# Side-chain changes in a minibinder for a LysR substrate-binding domain

The target was a LysR substrate-binding domain-containing protein from Eikenella corrodens: MSIFFRQTAQAMIAQHIDCFPLLKLEQMIDWFGNRLDEGMVARKLLNGTQEGLYASQSYAAQHGTPKTPKDLPAHKLIGYRFISSNKIEPLVIVQNGQETAVEMDTPLICNDPEILLDATRQGLGIGRAFTHNMQQQPDRTDFVPVLQKYWRQYPPLYLYYLQHSQRTKKVQAVIEFLLEKTAQYR

The starting design was a 70-residue minibinder: MELPPDVEERLDRLLDGIVKFFRGIELDNPFEPDPEALSIDLDEVDYIIIRVQNPRTGEVVIVIIIIVDD

A model of the two together, with the target as the first chain:
């Protein structure tokens, strides 16, 4: 997606990581890190989140809930398939600061987060949802958090620009627009 | 300074995609790659960078570079 500020401004989007060689991504990370050392400004755009595990109360009543990660293989997971890559999303938990993939029986696999949440609501298995999305659900209290101390954390999303670039009125206008439009998510 | 309406509309669509992807409302990358992005000399332009991590996998990084030009 490209954006022009007036007719000459443009936005550029780097390739999706699955389409990038790992070395090119590391080169972009190194480039970005060097720019931060050269006086780049960071502004928070969106607050961070967690990826939670949830069960319906009906699922919990019928199957119990896992108490440790070792209990997970005895339970059912609502799987997710990425449309773009056709890959099945692995279940990852955090244990002692380390990410661990867990294999589970996935009787249902979805490609839509709303359908996944509905399948979880109906008690078809344990489902993943981000905590900020769960907090917006009218029936959020009907869901049972599962293995909450093992949930993955995701940091805030920031925008970055060189300190001198903010002297340009066009750059200030774009920054202010982006920050104002996302204020509700902070 | 007020942004032109066409620029505002493009930024709104960009932010909508970023917010939906980051919040897990949309889990597939909503952006098309730009093969010319790697040829841009960032020393010659004003820009804003947004780095987006796939919120479900943590394995996908989308780098959005907004070029602000005269």
């Amino acid at each position: 997606m490209s954006i022009f500020f007036r007719q000459t401004a443009q936005a550029m989007i780097a390739q999706h990581i699955d389409c990038f060689p790992l070395l090119k991504l590391e080169q972009m990370i190194d480039w970005f890190g060097n720019r931060l050392d050269e006086g780049m400004v960071a502004r928070k755009l969106l607050n961070g989140t967690q990826e939670g595990l949830y069960a319906s109360q009906s699922y919990a009543a019928q199957h119990g809930t896992p108490k440790t990660p070792k209990d997970l293989p005895a339970h059912k997971l609502i799987g997710y398939r990425f449309i773009s890559s056709n890959k099945i999303e692995p279940l990852v938990i955090v244990q002692n600061g380390q990410e661990t993939a867990v294999e589970m029986d996935t009787p249902l696999i979805c490609n839509d987060p709303e359908i996944l949440l509905d399948a979880t609501r109906q008690g078809l298995g344990i489902g993943r949802a981000f905590t900020h999305n769960m907090q917006q659900q009218p029936d959020r209290t009907d869901f049972v958090p599962v293995l909450q101390k093992y949930w993955r954390q995701y940091p805030p999303l920031y925008l970055y620009y060189l300190q001198h670039s903010q002297r340009t009125k066009k750059v200030q206008a774009v920054i202010e627009f982006l920050l104002e439009k996302t204020a509700q998510y902070r | 300074m007020e942004l032109p309406p066409d620029v505002e509309e493009r930024l709104d669509r960009l932010l909508d995609g970023i917010v939906k992807f980051f919040r897990g409302i949309e889990l597939d990358n909503p952006f098309e790659p730009d093969p010319e992005a790697l040829s841009i000399d960032l020393d010659e332009v004003d820009y804003i960078i947004i780095r987006v991590q796939n919120p479900r996998t943590g394995e996908v990084v989308i780098v959005i570079i907004i070029i602000v030009d005269d």

The binder's first helix lay along the target's Val174, Phe177, Leu178 and Lys181. Its first strand paired with the target's Tyr160, and its loops reached target residues Tyr80, Phe82 and Phe130. All structures and binding effects described here were predicted by computation, not measured. Each mutant was made from and compared with the reference, the best design up to that point.

## 1. L15F and E59T

Binder Leu15, in the first helix, rested against target Leu178, Lys181 and Thr182, while Glu59, in the second strand, had no lasting contact. The mutant ranked far lower. Phe15 exchanged target Leu178 for Leu45, and Thr59 stayed free. The rigid ring may have fitted this site less well than leucine, although neither change was tested alone.

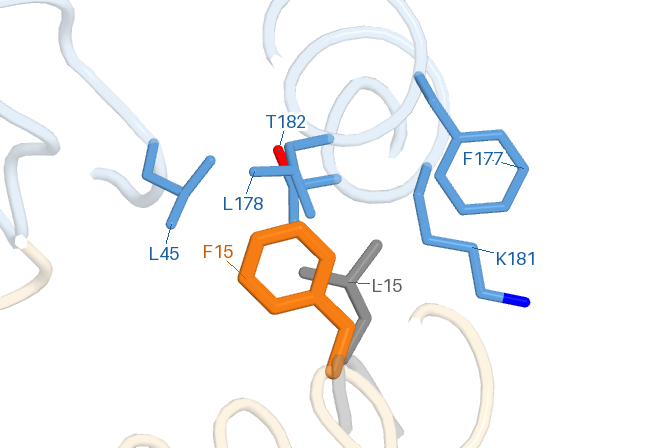
L15F among target Leu45, Leu178, Lys181 and Thr182, with the old side chain gray, the new one orange and target residues blue. Each close-up shows one of several predicted models, with close polar atoms joined by dashes; the text follows the consensus of the predictions, so the two can differ.

## 2. D28Q, E59D and I65Y

The binder's loop residue Asp28 hydrogen-bonded to target Ile83 and Ser84; Glu59 and Ile65 had no steady partners. Predicted binding was essentially unchanged. In a shifted pose, Gln28 lost the loop bonds, Asp59 only grazed the target, and Tyr65 paired its backbone with target Arg6. Gain and loss may have cancelled.

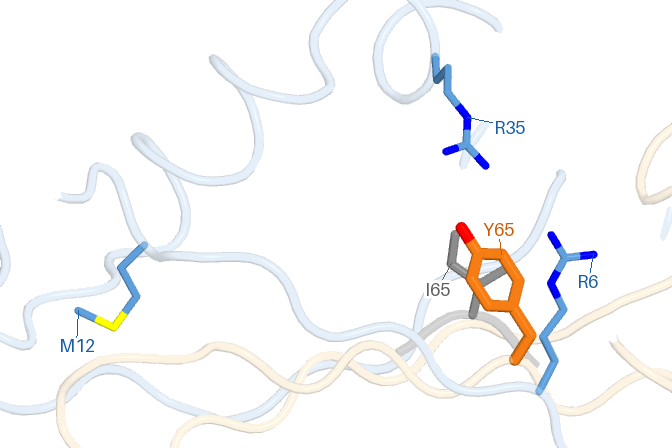
I65Y with target Arg6, Met12 and Arg35.

## 3. E8R and I62T

Binder Glu8, in the first helix, touched target Phe177, and Ile62, in the second strand, had no stable contact. This mutant ranked higher and became the reference. The pose shifted, Arg8 still met Phe177, and Thr62 formed a backbone hydrogen bond with target Thr8. Threonine suits strands and, being smaller, may have let the two backbones approach.

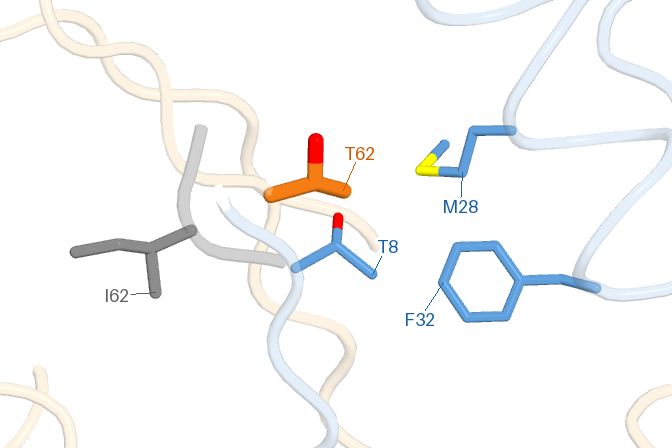
I62T with target Thr8, Met28 and Phe32.

## 4. R8M and L42V

Binder Arg8 lay against target Phe177, and Leu42, in a loop, against target Arg6. The changes left predicted binding about the same. Met8 preserved the Phe177 contact, whereas the shorter Val42 scarcely reached Arg6. A positive charge at position 8 therefore seemed dispensable.

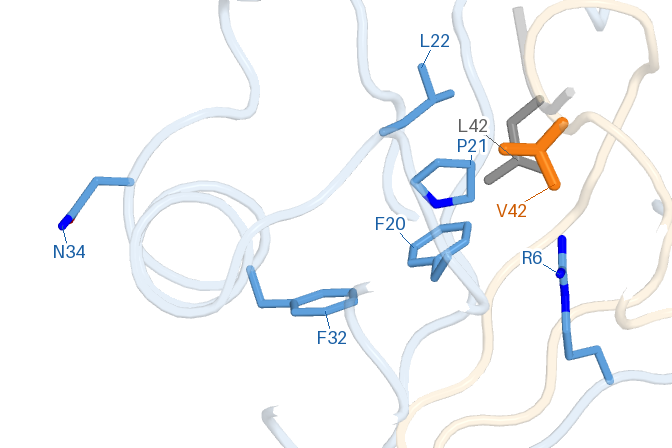
L42V with target Arg6, Phe20, Pro21 and Leu22.

## 5. F22H, I25Y and E32P

Binder Phe22, in the first helix, contacted target Leu46, Pro156 and Leu157. In the following loop, Ile25 was unengaged and Glu32 brushed target Phe5. Predicted binding improved, and all three changes were carried forward. His22 kept Leu46 and Leu157 and added a hydrogen bond to the target's Asn47 backbone; Tyr25 and Pro32 made only glancing contacts. A ring with a polar edge may have suited position 22, and proline may have stiffened the loop, but their shares could not be separated.

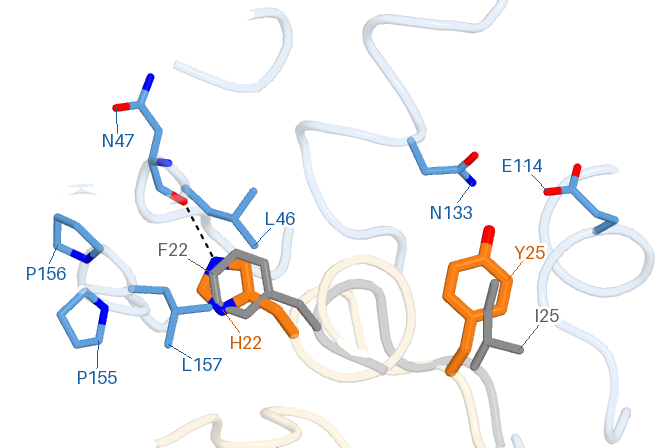
F22H and I25Y with target Leu46, Asn47, Glu114, Asn133 and Leu157.

## 6. F31L, D41F and R56S

Among the binder's loop residues, Phe31 skimmed target Gln7 and Asp41 was free. Arg56 lay against target Tyr80, Phe82 and Phe130 and formed a salt bridge with Glu89. The combination was predicted to diminish binding sharply. Leu31 engaged target Phe5 and Gln7 and Phe41 grazed Pro21, but Ser56 retained only Phe82. Serine was probably too short to cover the aromatic patch.

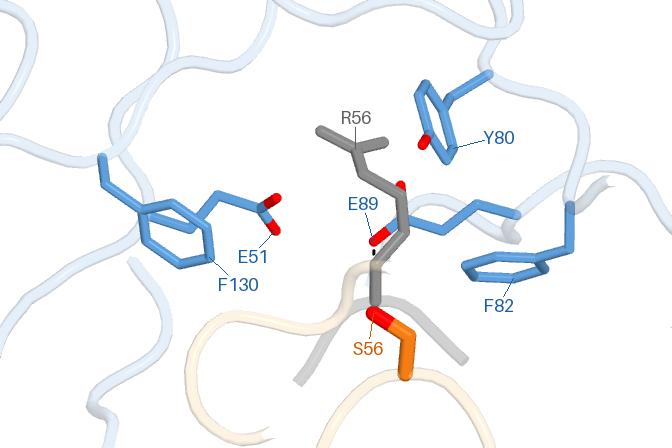
R56S with target Tyr80, Phe82, Glu89 and Phe130.

## 7. R8F, I18Y and V61S

In the binder's first helix, Arg8 met target Phe177 and Ile18 lightly touched Leu46 and Leu157; the strand residue Val61 contacted target Gln7 and Ala9. The mutant ranked far below the reference. Phe8 held its contact, but Tyr18 and Ser61 lost theirs, and the pose moved. Removing valine, a good strand former, may have loosened the second strand, though any of the changes could have contributed.

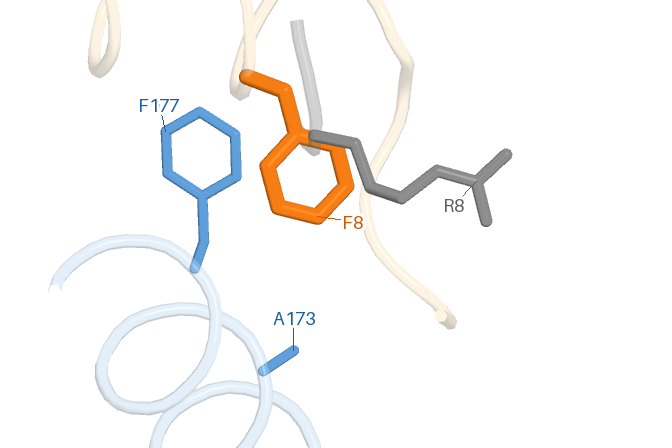
R8F with target Ala173 and Phe177.

## 8. D12E and T62I

Binder Asp12, in the first helix, touched target Phe177 and formed a salt bridge with Lys181, while Thr62 paired with target Thr8. Predicted binding was reduced. Glu12 maintained the salt bridge, but Ile62 lost the backbone bond and leaned on target Met28 and Phe32. Strand pairing apparently mattered more here than added hydrophobic contact.

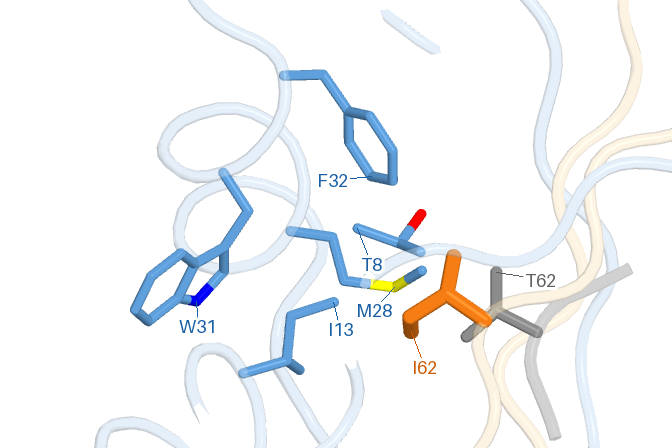
T62I with target Thr8, Met28 and Phe32.

## 9. Q53R and V63Y

Binder Gln53, in the first strand, contacted target Leu22, and Val63, in the second, just reached target Arg6. The pair ranked lower. The pose shifted, with Tyr63 brushing target Ile13 and Arg53 lying close to target Arg152. Repulsion between the two arginines was a plausible cause.

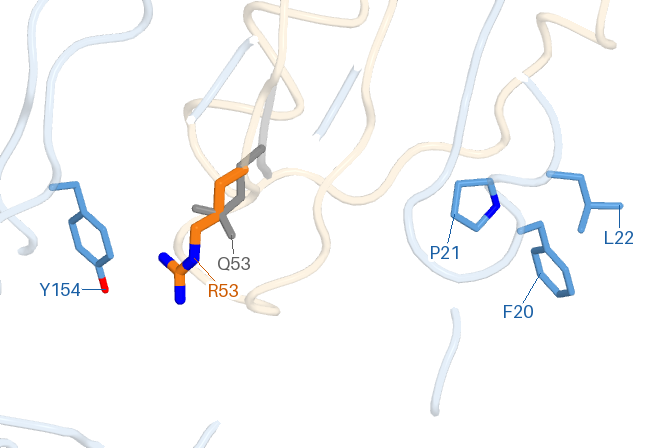
Q53R with target Phe20, Pro21, Leu22 and Tyr154.

## 10. L3F and E36A

Near the binder's N terminus, Leu3 sat against target Met1, Ala173, Val174 and Phe177; Glu36, in the second helix, touched target Phe4. The ranking hardly moved. Phe3 and Ala36 kept the same partners, suggesting that both sites tolerated a different side-chain size.

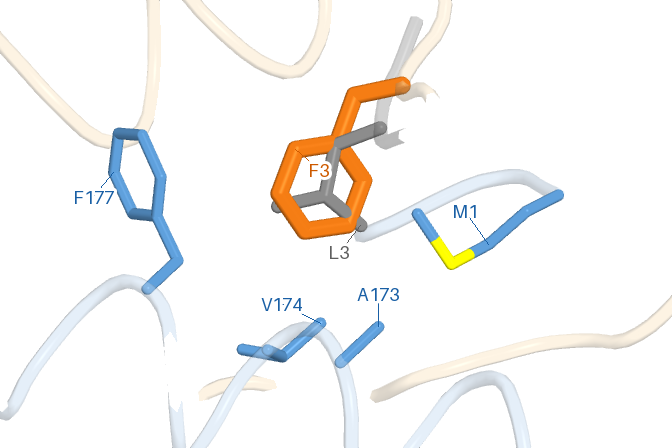
L3F with target Met1, Ala173, Val174 and Phe177.

## 11. V7I, R51L and V63I

Binder Val7, in the first helix, contacted target Ile3. On the strands, Arg51 touched target Leu23 and Val63 grazed Arg6. Predicted binding stayed level. Ile7 additionally reached target Met1 and Leu51 reached Trp31, while Ile63 remained marginal. These small hydrophobic additions seemed to bring no net benefit.

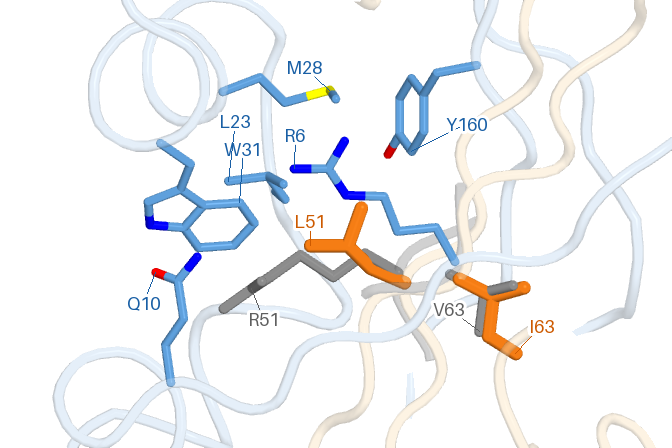
R51L and V63I with target Arg6, Leu23 and Trp31.

## 12. R51M, E59V and V63Y

Binder Arg51 adjoined target Leu23, Glu59 had no regular partner, and Val63 lay at the edge of target Arg6. These changes were predicted to diminish binding. Met51 contacted target Met28, Trp31 and Phe32, Val59 brushed Gln10 and Ala11, and Tyr63 met Gln7. Binder His22 lost its bond to target Asn47, but the contacts did not clearly explain the decline.

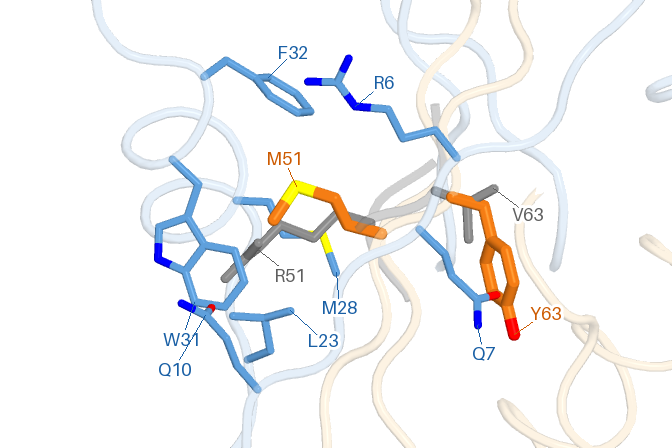
R51M and V63Y with target Gln7, Met28, Trp31 and Phe32.

## 13. D12E and R23F

Binder Asp12 formed its salt bridge with target Lys181, and Arg23, further along the helix, touched target His132. The mutant ranked about even with the reference. Glu12 kept the bridge, and Phe23 spread across target Thr49, His132 and Tyr185. Either acid appeared acceptable at position 12, which pointed to T62I as the likelier liability in mutant 8.

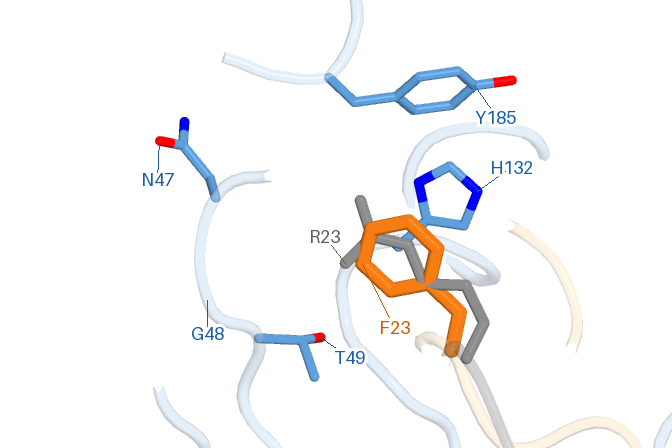
R23F with target Thr49, His132 and Tyr185.

## 14. R23F, R56F and V63Y

Binder Arg23 touched target His132, and Val63 was in slight contact with Arg6. Binder Arg56 spanned target Tyr80, Phe82 and Phe130 and paired with Glu89. The changes were predicted to boost binding, and the mutant became the reference.

Phe23 nestled among target Leu46, Thr49, Phe130, His132 and Tyr185. Phe56 gave up the salt bridge and lay against target Phe82, Glu89 and Pro90, while Tyr63 met Gln7. Binder Tyr25 now engaged target Tyr80, and His22 moved its hydrogen bond to the target's Pro155 backbone. R23F and V63Y had brought no gain in earlier combinations, so the benefit probably came from Phe56 or from the rings acting together on this largely nonpolar surface.

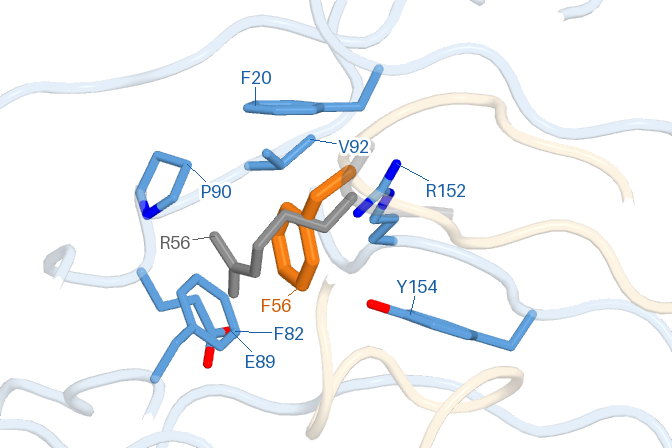
R56F with target Phe82, Glu89 and Pro90.

## 15. L15I and Y25P

Binder Leu15 contacted target Leu178, Lys181 and Thr182. Binder Tyr25 made a backbone hydrogen bond to target Tyr80 and lay among Tyr80, Pro113 and Phe130. This mutant ranked lower. Ile15 no longer reached Lys181, and Pro25 touched only target Phe82. Proline lacks both the aromatic ring and a backbone NH, and isoleucine favors helices less than leucine, so either could have been responsible.

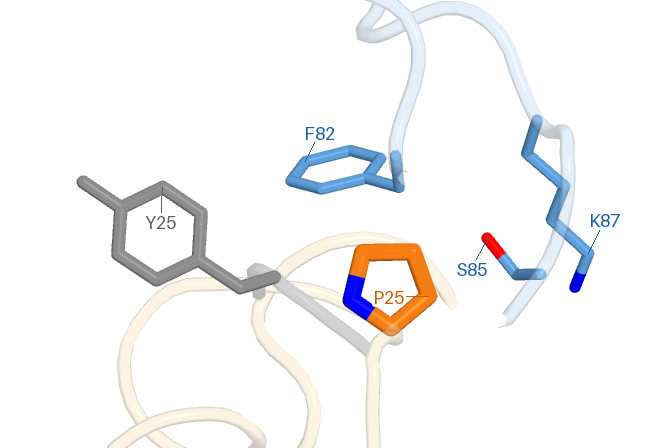
Y25P with target Phe82, Ser85 and Lys87.

## 16. R10V and F31M

Binder Arg10, in the first helix, hydrogen-bonded to the target's Ile3 backbone and lay along Ile3 and Phe5. Binder Phe31 made a backbone bond to target Gln7. Predicted binding fell. Neither Val10 nor Met31 held a steady contact, which probably weakened the hold on the target's N-terminal strand.

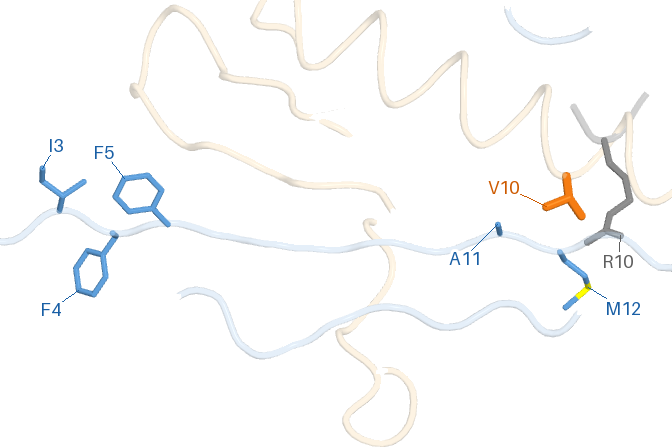
R10V with target Ile3, Phe4 and Phe5.

## 17. L27I and Y63R

The binder's loop residue Leu27 touched target Phe82, and Tyr63 rested on target Gln7. Predicted binding was greatly reduced. In an altered pose, Ile27 added target Tyr80 and Pro113, but Arg63 merely brushed Trp31, and binder Tyr25 lost its bond to Tyr80. A positive charge near target Arg6 may have disturbed the fit, or isoleucine may have reshaped the loop.

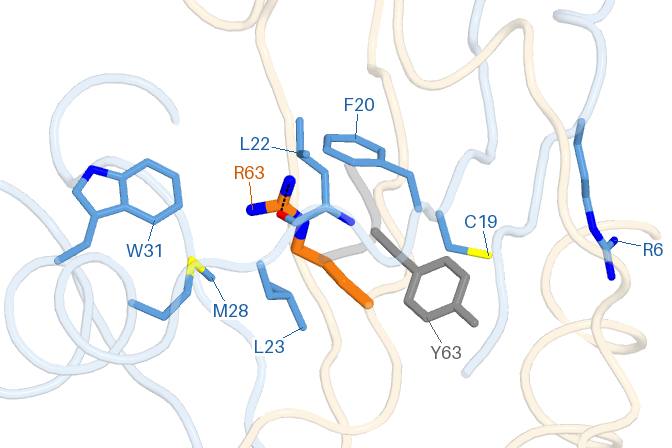
Y63R with target Arg6, Leu23, Met28 and Trp31.

## 18. H22M and F56M

Binder His22 contacted target Leu46 and Pro155 and hydrogen-bonded to the latter's backbone; Phe56 covered target Phe82, Glu89 and Pro90. The mutant ranked much lower. Met22 touched target Leu46 and Leu157 without a hydrogen bond, and Met56 kept only Phe82, as serine had. Flexible methionine apparently could not replace the ring at one or both sites.

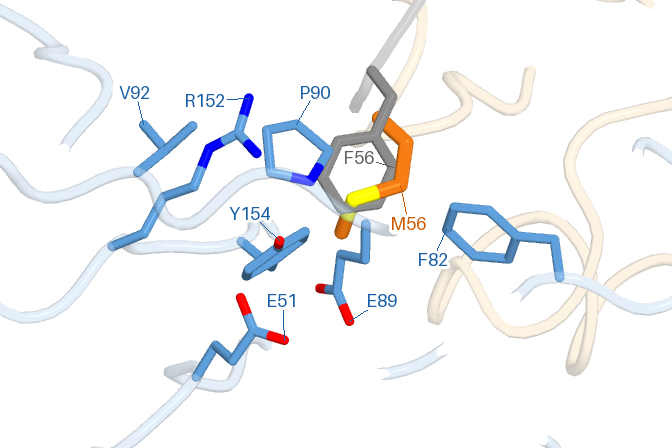
F56M with target Phe82, Glu89 and Pro90.

## What the target wants from a binder

The best design was mutant 14, which carried E8R, F22H, R23F, I25Y, E32P, R56F, I62T and V63Y. It ranked far above the start, with a confidently predicted interface.

Its sequence was: MELPPDVRERLDRLLDGIVKFHFGYELDNPFPPDPEALSIDLDEVDYIIIRVQNPFTGEVVTYIIIIVDD

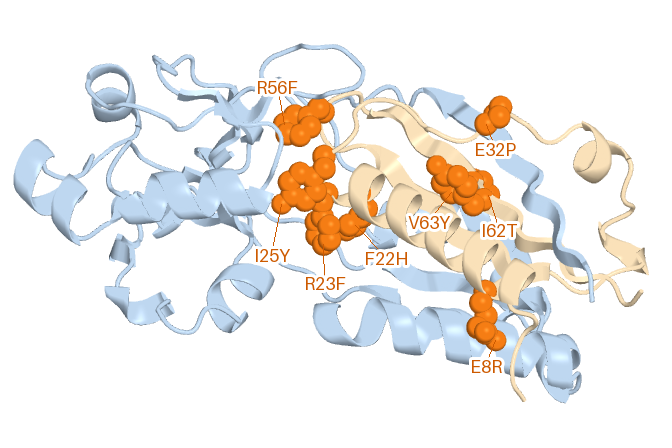
The final complex, with the target pale blue, the binder pale orange and side chains that differ from the start as orange spheres.

The predictions favored a binder that paired strands with the target in two places. Binder Ile49 bonded to target Tyr160, flanked by hydrophobic Ile48 and Ile50, and binder residues 60 to 68 ran along target residues 2 to 10, with threonine preferred to isoleucine at 62. On the first helix, they favored a long hydrogen-bond donor at 10, an acid at 12 facing target Lys181, and leucine at 11 and 15 against the target's C-terminal helix. Rings were favored in combination: histidine at 22 beside the target backbone, and aromatics at 23, 25 and 56 around target Tyr80, Phe82, Phe130 and His132.

Since every mutant combined changes, the warnings remained inferences. The predictions argued against phenylalanine or isoleucine at binder position 15, proline at 25, serine or methionine at 56, arginine at 53 or 63, and hydrophobic contact gained at the expense of strand pairing.